User: A phenylalanine on a helix of my target sits between two helices of my 78-residue minibinder. The target is the NB-ARC domain of the probable disease resistance protein At5g47260 from Arabidopsis thaliana.

Target: HRALPPLVIKMPPIQLTVSQAKLLDTAWARLMDINVGTLGIYGRGGVGKTTLLTKLRNKLLVDAFGLVIFVVVGFEEVESIQDEIGKRLGLQWRRETKERKAAEILAVLKEKRFVLLLDGIQRELDLEEIGVPFPSRDNGCKIVFTTQSLEACDESKWVDAKVEITCLSPEEAWDLFQETVGENTLRSHQDIPKLARVVASTCRGLPLALNLIGEAMSGKRTVREWRYTIHVLASSTAEFPDMEDGTLPILKSIYDNMSDEIIRLCFLYCALFPENLDIGKEDLVNYWICEGILAKEDR

Starting binder: SKTALDLMADLFMAKTPEEQAEKARELNEFLKKNGIPPERVRAQLTGVVNQFRDMGMEELAEKARLSLKAFMEEYRKQ

Predicted structure:
């Protein structure tokens, strides 16, 4: 009996800018390079790492690349990854040690051309401990992962290529914010576009902040509502002027000073991980619309 | 109509342990009715915990972790 993903999602849109679309092309080109077995996607929280990984996975599924396994890494990284791989491979475990799981995984995967996508690793993985064959030119296998840990990407000898996601430029940030807020809101009062530019600039190019605040401000048609938002954001960023780059204080400000509606939206953005899916189990077009990957133009 | 994601969000937003248990029960009943394996919800909530931690939002990460715990507790009662 096949399970279907939830079909009705009020998903906040997560869009790529032009430079992020170029980043997807770069990541794809590196992944397809026969000399690259392991690709790391590095970036700070909220910059779109999971979105990029998801778009890569969906492109792999459309191209029918082979066996595609997507894992959200859990608290116990080795066993969490083993369990997800085992489920994807149809392995049934009653009371198995990590070593037995690794042996069974290896026995199946060594015969297959696979891509393993890992969202949220914290450190270099021991592939042998998990049971994953090392990717090589000879087997054509690939590993792609996301991390916030520079050490997992820069100091690991297991990574063949790295793609870094940075915050959006001011112009890209404004473009994204406008799309999220919507023209009806921006045109509702002659002073709102100016205030909206101030709000967008305060987000400092963080796509998550731009999307969360943009969604919250959609339909806010009074100057007072927009000025209040600026006041809240300015007060919070002033509290943490010496933070590394300001992105974390902005996210904390959103949490500390915004309504339950914003907290709920933040949860929904974080919960939009694709689960491990077979191509034959799902209507891929509907899945992509639910994930916001294929935008419906007239939404 | 509500989706599994909406019900997970309802569980995450619960203010009291009693509401949390109620929303966890509602989510489990939805999954059973629709033939959705509970492992899917476990994976998604785990991902949420990880992302909140990555963003330095420890209070939200803990709230998501407690939501996952409540979901699994109600699942085991079935």

Reply: That is target Phe267, which meets binder Met8, Ala9 and Phe12 on helix 1 and Leu45 and Val48 on helix 3. All structures here are computed, and each effect comes from comparing predicted interfaces rather than from measurement.

User: Binder Asp10 forms a salt bridge with target Arg264, and binder Asp54 hydrogen-bonds through its backbone to target Gln148. Does D10W+D54Q tighten or loosen the modelled complex?

Reply: It loosens it, and no reliable pose emerges. Losing the salt bridge may contribute, but the mutations cannot be judged separately. The starting binder remains the parent sequence.

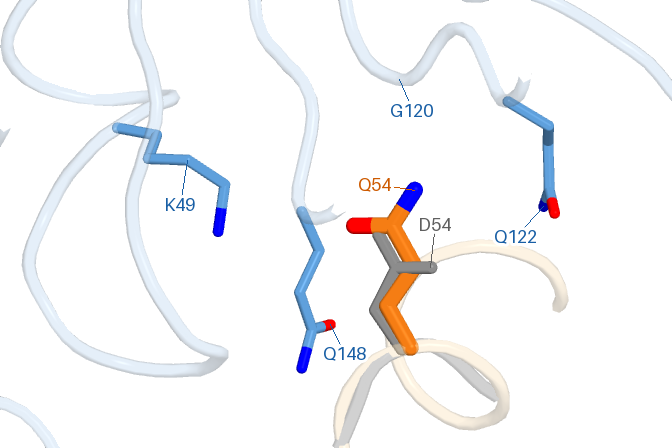
D54Q is overlaid on the parent's pose, with the old side chain gray, the new one orange, and target residues, including Lys49 and Gln148, blue. Throughout, dashed lines are the polar contacts of just the one model drawn; the text counts only contacts that most of the models share.

User: Leu5, on binder helix 1, rests against target Leu268 and Leu272. Assess whether L5R is likely to gain or lose affinity.

Reply: Likely to gain a great deal. Arginine keeps the contact with target Leu268 and hydrogen-bonds to its backbone, probably anchoring the helix as leucine cannot. Helix 3 also gains contacts with target Val72 and Lys87, though it loses a hydrogen bond to Ala271. L5R joins the parent sequence.

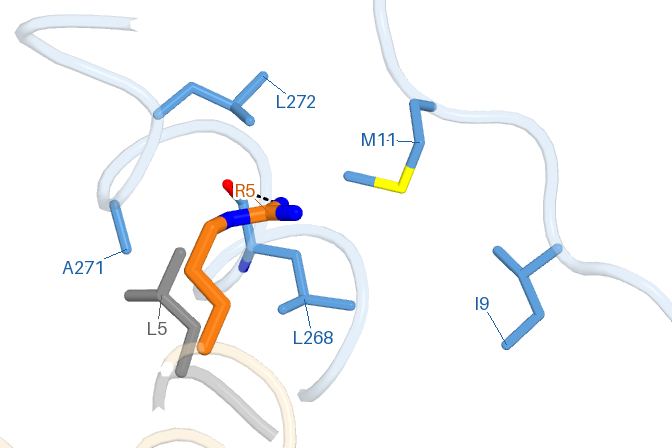
L5R is shown with target Leu268, Ala271 and Leu272.

User: Binder Met8 touches target Phe267. True or false: M8A would favor binding.

Reply: True, in the prediction, so it is kept. Alanine still reaches target Phe267, suggesting that methionine's flexible bulk is unnecessary beside this ring.

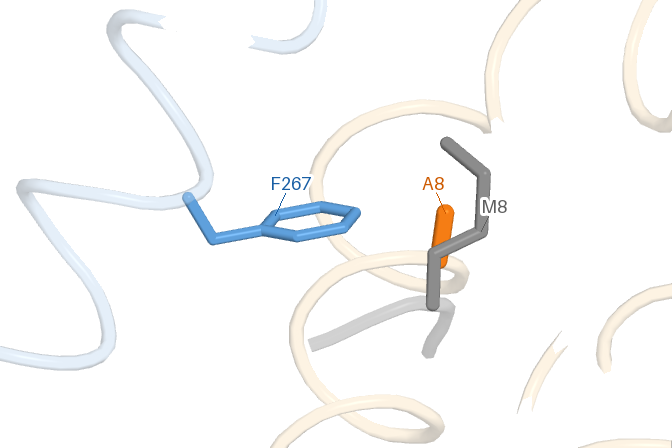
M8A is shown beside target Phe267.

User: Binder Phe12 lies against target Ile263 and Phe267. Would I regret ordering F12I?

Reply: Probably; predicted binding gets much worse. Isoleucine touches target Phe267 but misses Ile263, and binder Ala9 loses target Leu268. The aromatic ring seems necessary to span this hydrophobic patch.

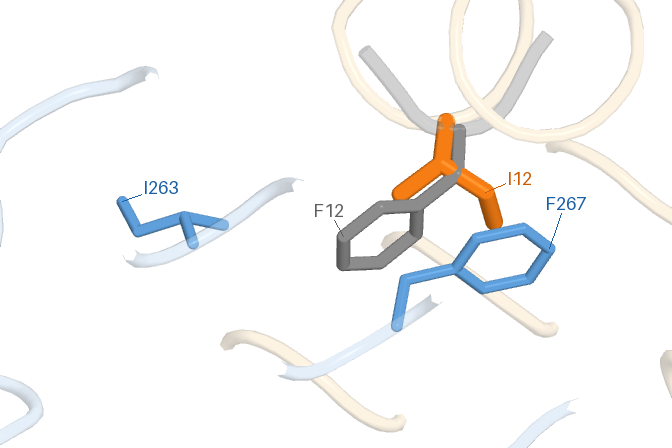
F12I is shown with target Ile263 and Phe267.

User: Binder Val48 nestles among target Phe267, Cys270 and Ala271. Is V48F worse at binding than the parent sequence?

Reply: Yes, it is predicted to be far worse, with no dependable placement of the binder. A space that fits valine probably cannot hold a ring.

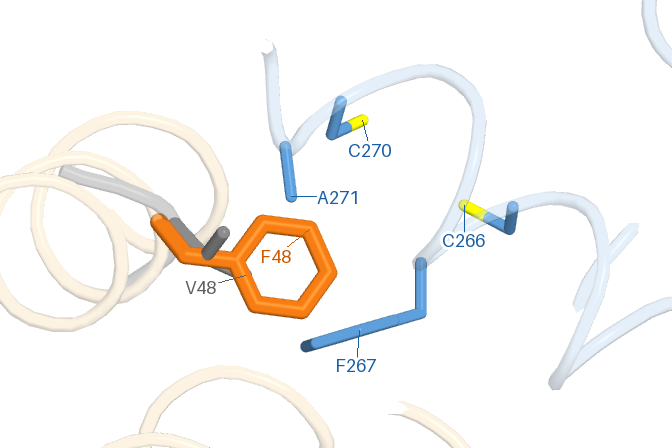
V48F is shown among target Phe267, Cys270 and Ala271.

User: Next door, binder Gly47 only grazes target Val72. Does G47F tighten or loosen the modelled complex?

Reply: It loosens it greatly, leaving the pose uncertain. Having no side chain here may let helix 3 lie close to the target.

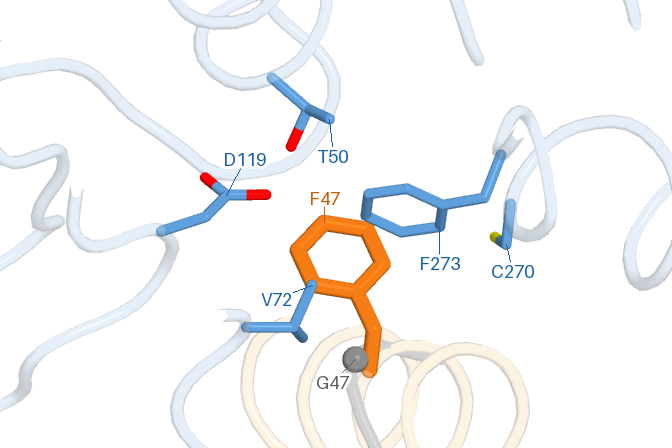
G47F is shown with target Thr50, Val72 and Phe273.

User: Binder Arg5 now hydrogen-bonds to the backbones of target Leu268 and Ala271 and touches Leu268 and Phe273. Is the reversion R5L likely to gain or lose affinity?

Reply: Likely to lose a lot. Leucine contacts target Leu268 and Leu272, but the hydrogen bonds vanish and the binder shifts. That supports the idea of arginine as an anchor, and it stays.

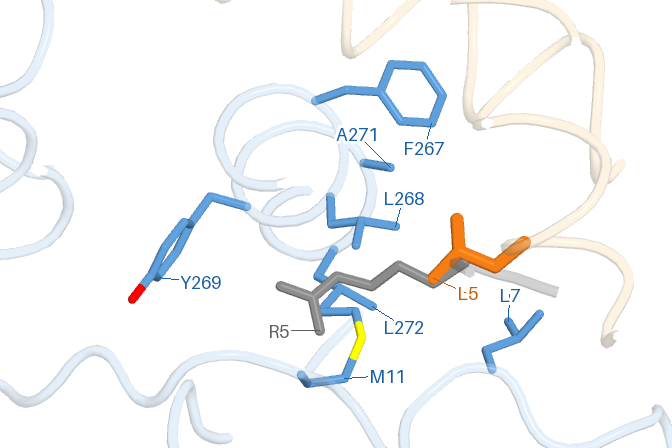
R5L is shown with target Leu268, Ala271 and Leu272.

User: Binder Asp6 hydrogen-bonds through its backbone to target Arg264, while binder Met55 contacts target Gly45, Gly46, Leu208 and Leu251. True or false: D6E+M55F would favor binding.

Reply: False; it is predicted to disfavor binding strongly. Both positions keep their contacts and the ring adds target Cys270, but the pose moves. Binder Arg5 loses target Phe273, binder Asn50 loses its hydrogen bond to target Val73, and binder Arg42 nears the like-charged target Arg88. The ring may act as a wedge, though neither mutation is tested alone.

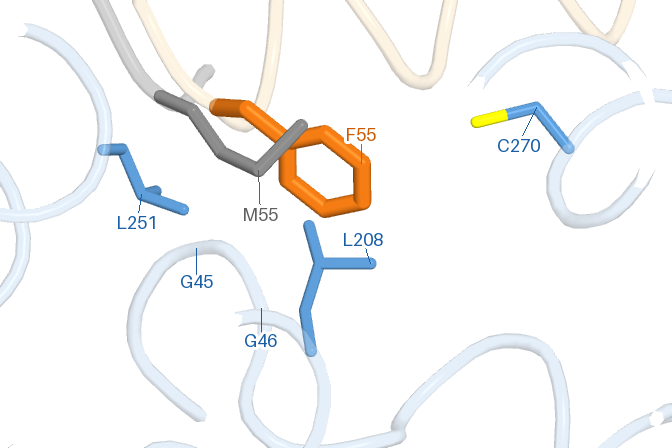
M55F is shown with target Leu208, Leu251 and Cys270.

User: Gln44, on binder helix 3, touches target Ala271 and Phe273. Is Q44R something I'd regret ordering?

Reply: Probably; expected binding gets worse. Arginine hydrogen-bonds to the backbone of target Leu272 and lies against Leu272, Phe273 and Pro274. These contacts do not explain the decline.

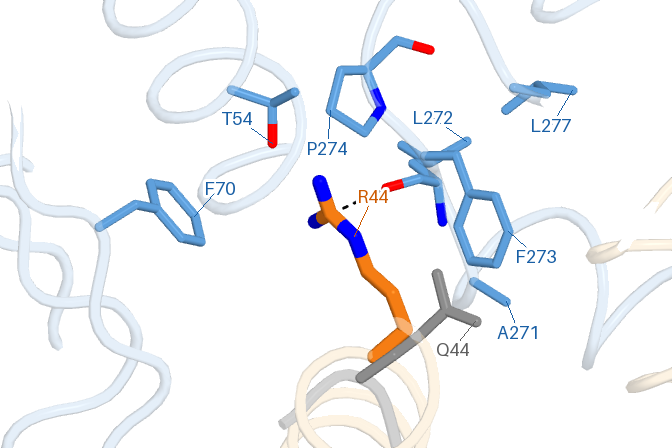
Q44R is shown with target Leu272, Phe273 and Pro274.

User: Asp54, late in binder helix 3, touches and hydrogen-bonds to target Gln148. Does D54E bind worse than the parent sequence?

Reply: No, it is predicted to bind better, and it is carried forward. Glutamate stays against target Gln148 but trades the hydrogen bond for a salt bridge with Lys49. Its extra methylene probably brings the charge within reach.

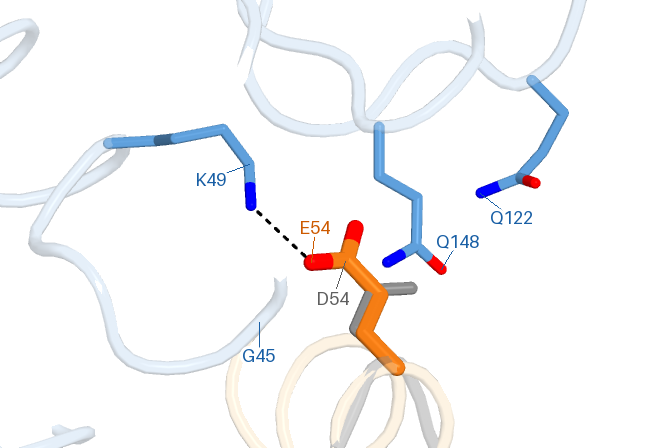
D54E is shown with target Lys49 and Gln148.

User: Binder Ala9 faces target Arg264, Phe267 and Leu268. In the model, does A9L tighten or loosen the complex?

Reply: It loosens the modelled complex. Leucine has the same neighbors, but binder Asp6 and Asp10 lose their polar links to target Arg264, and binder Ala43 loses target Val72. The added bulk may prop the surfaces apart.

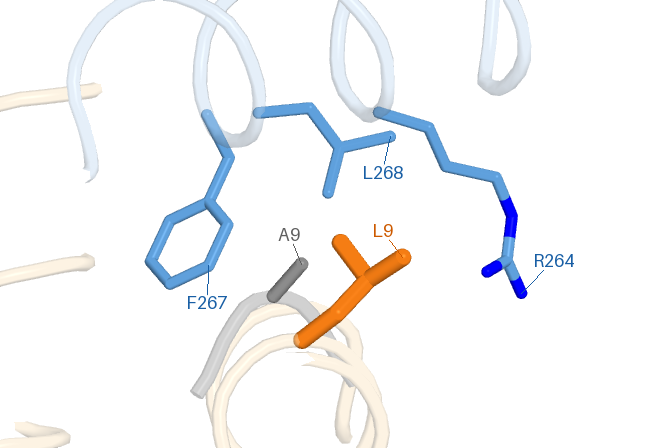
A9L is shown with target Arg264, Phe267 and Leu268.

User: Binder Pro37, in a loop, has no lasting target contact, while Glu59 on helix 4 touches and hydrogen-bonds to target Tyr255. Assess whether P37V+E59I is likely to gain or lose affinity.

Reply: Likely to lose substantially. Valine finds no steady partner, and isoleucine touches target Tyr255 without the hydrogen bond. That loss, a floppier loop, or both could be responsible.

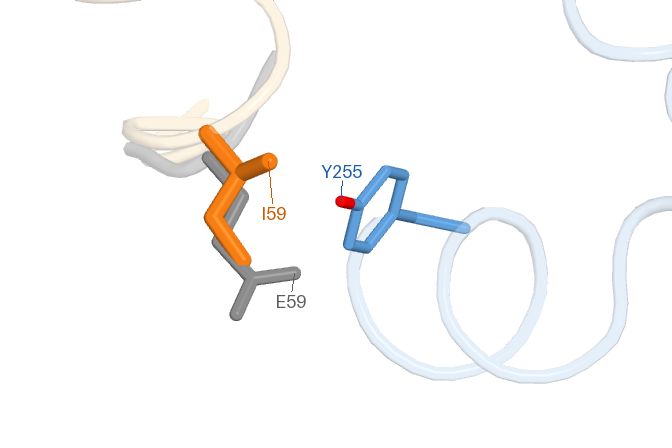
E59I is shown beside target Tyr255.

User: On binder helix 3, Arg40 has no consistent partner and Ala43 touches target Val72. True or false: R40D+A43V would favor binding.

Reply: True, as modelled, and both enter the parent sequence. Aspartate forms a salt bridge with target Arg88, while valine covers Phe70 and Val72 on the target's strand. Charge matching and fuller hydrophobic packing could each help, but their shares are unknown.

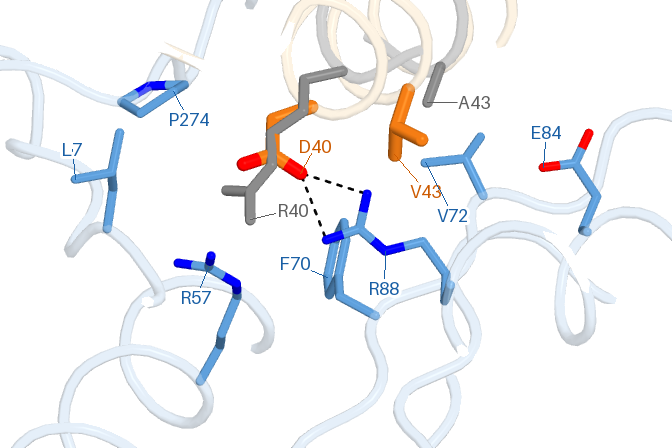
R40D+A43V is shown with target Phe70, Val72 and Arg88.

User: Ala4, early in binder helix 1, just brushes target Phe273. Would I regret ordering A4P?

Reply: Not really; predicted binding is about the same. Proline settles against target Phe273 and is probably tolerated because a helix's first turn needs no backbone hydrogen bond donor. The parent sequence keeps alanine.

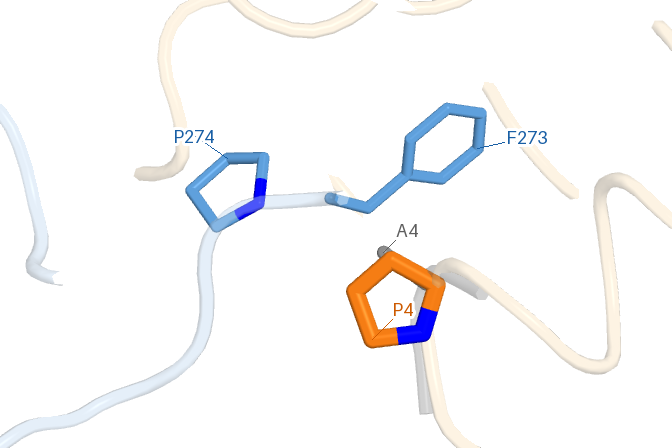
A4P is shown with target Phe273 and Pro274.

User: Binder Asp40 pairs with target Arg88, and binder Phe52 covers target Cys266 and Cys270. Is the D40W+F52L variant worse at binding?

Reply: Yes, it is computed to be worse. Tryptophan gives up the salt bridge for contact with target Pro274 and Leu277, and leucine scarcely reaches the cysteines. Either loss could explain it.

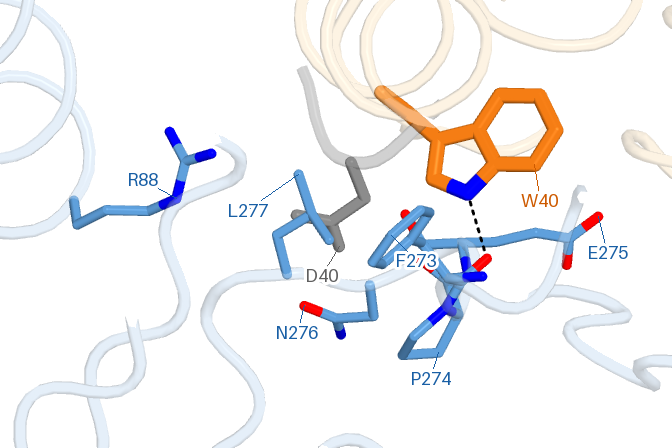
D40W is shown with target Arg88, Pro274 and Leu277.

User: Met57, in a binder loop, contacts target Leu251 and Cys266. Does M57Y tighten or loosen the complex?

Reply: Neither; modelled binding is about unchanged, so methionine stays. Tyrosine adds contacts with target Tyr255 and Met258 and a hydrogen bond to the Leu251 backbone. Binder Phe52 gains target Phe267, but binder Met55 loses target Gly45 and Gly46, so the changes may cancel.

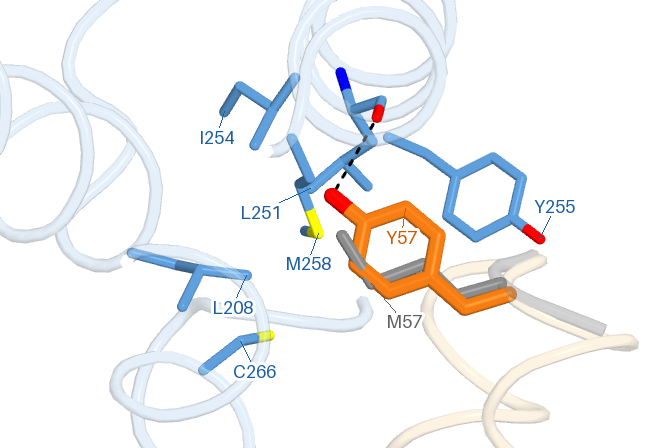
M57Y is shown with target Leu251, Tyr255, Met258 and Cys266.

User: Which design is best overall?

Reply: The L5R+M8A+R40D+A43V+D54E variant, which has a confidently modelled interface and is predicted to bind far better than the start.

Final binder: SKTARDLAADLFMAKTPEEQAEKARELNEFLKKNGIPPEDVRVQLTGVVNQFREMGMEELAEKARLSLKAFMEEYRKQ

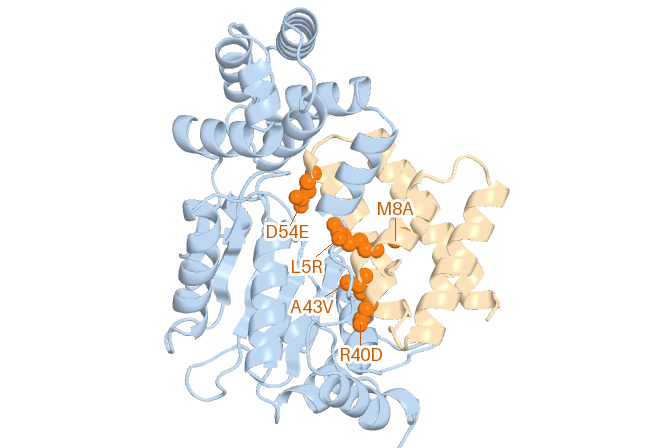
The final complex shows the target in pale blue, the binder in pale orange, and side chains that differ from the start as orange spheres.

User: What does this target want from a binder?

Reply: The predictions favor a close hydrophobic fit around target Phe267, with small residues at binder positions 8 and 9, an aromatic ring at 12 and valine at 48. Arginine at binder position 5, bonding to the target backbone, gives the clearest predicted gain.

They also favor acids facing the target's positive charges: glutamate at binder position 54 for Lys49 and, judging only from paired mutations, aspartate at 10 for Arg264 and at 40 for Arg88. With the same caveat, they favor binder Val43 against the target strand, Phe52 over the cysteines, Met55 by the leucines and Glu59 bonded to the tyrosine.

They disfavor bulky side chains at binder positions 9, 47 and 48, isoleucine at 12 and arginine at 44. Extra contacts alone do not guarantee better predicted binding.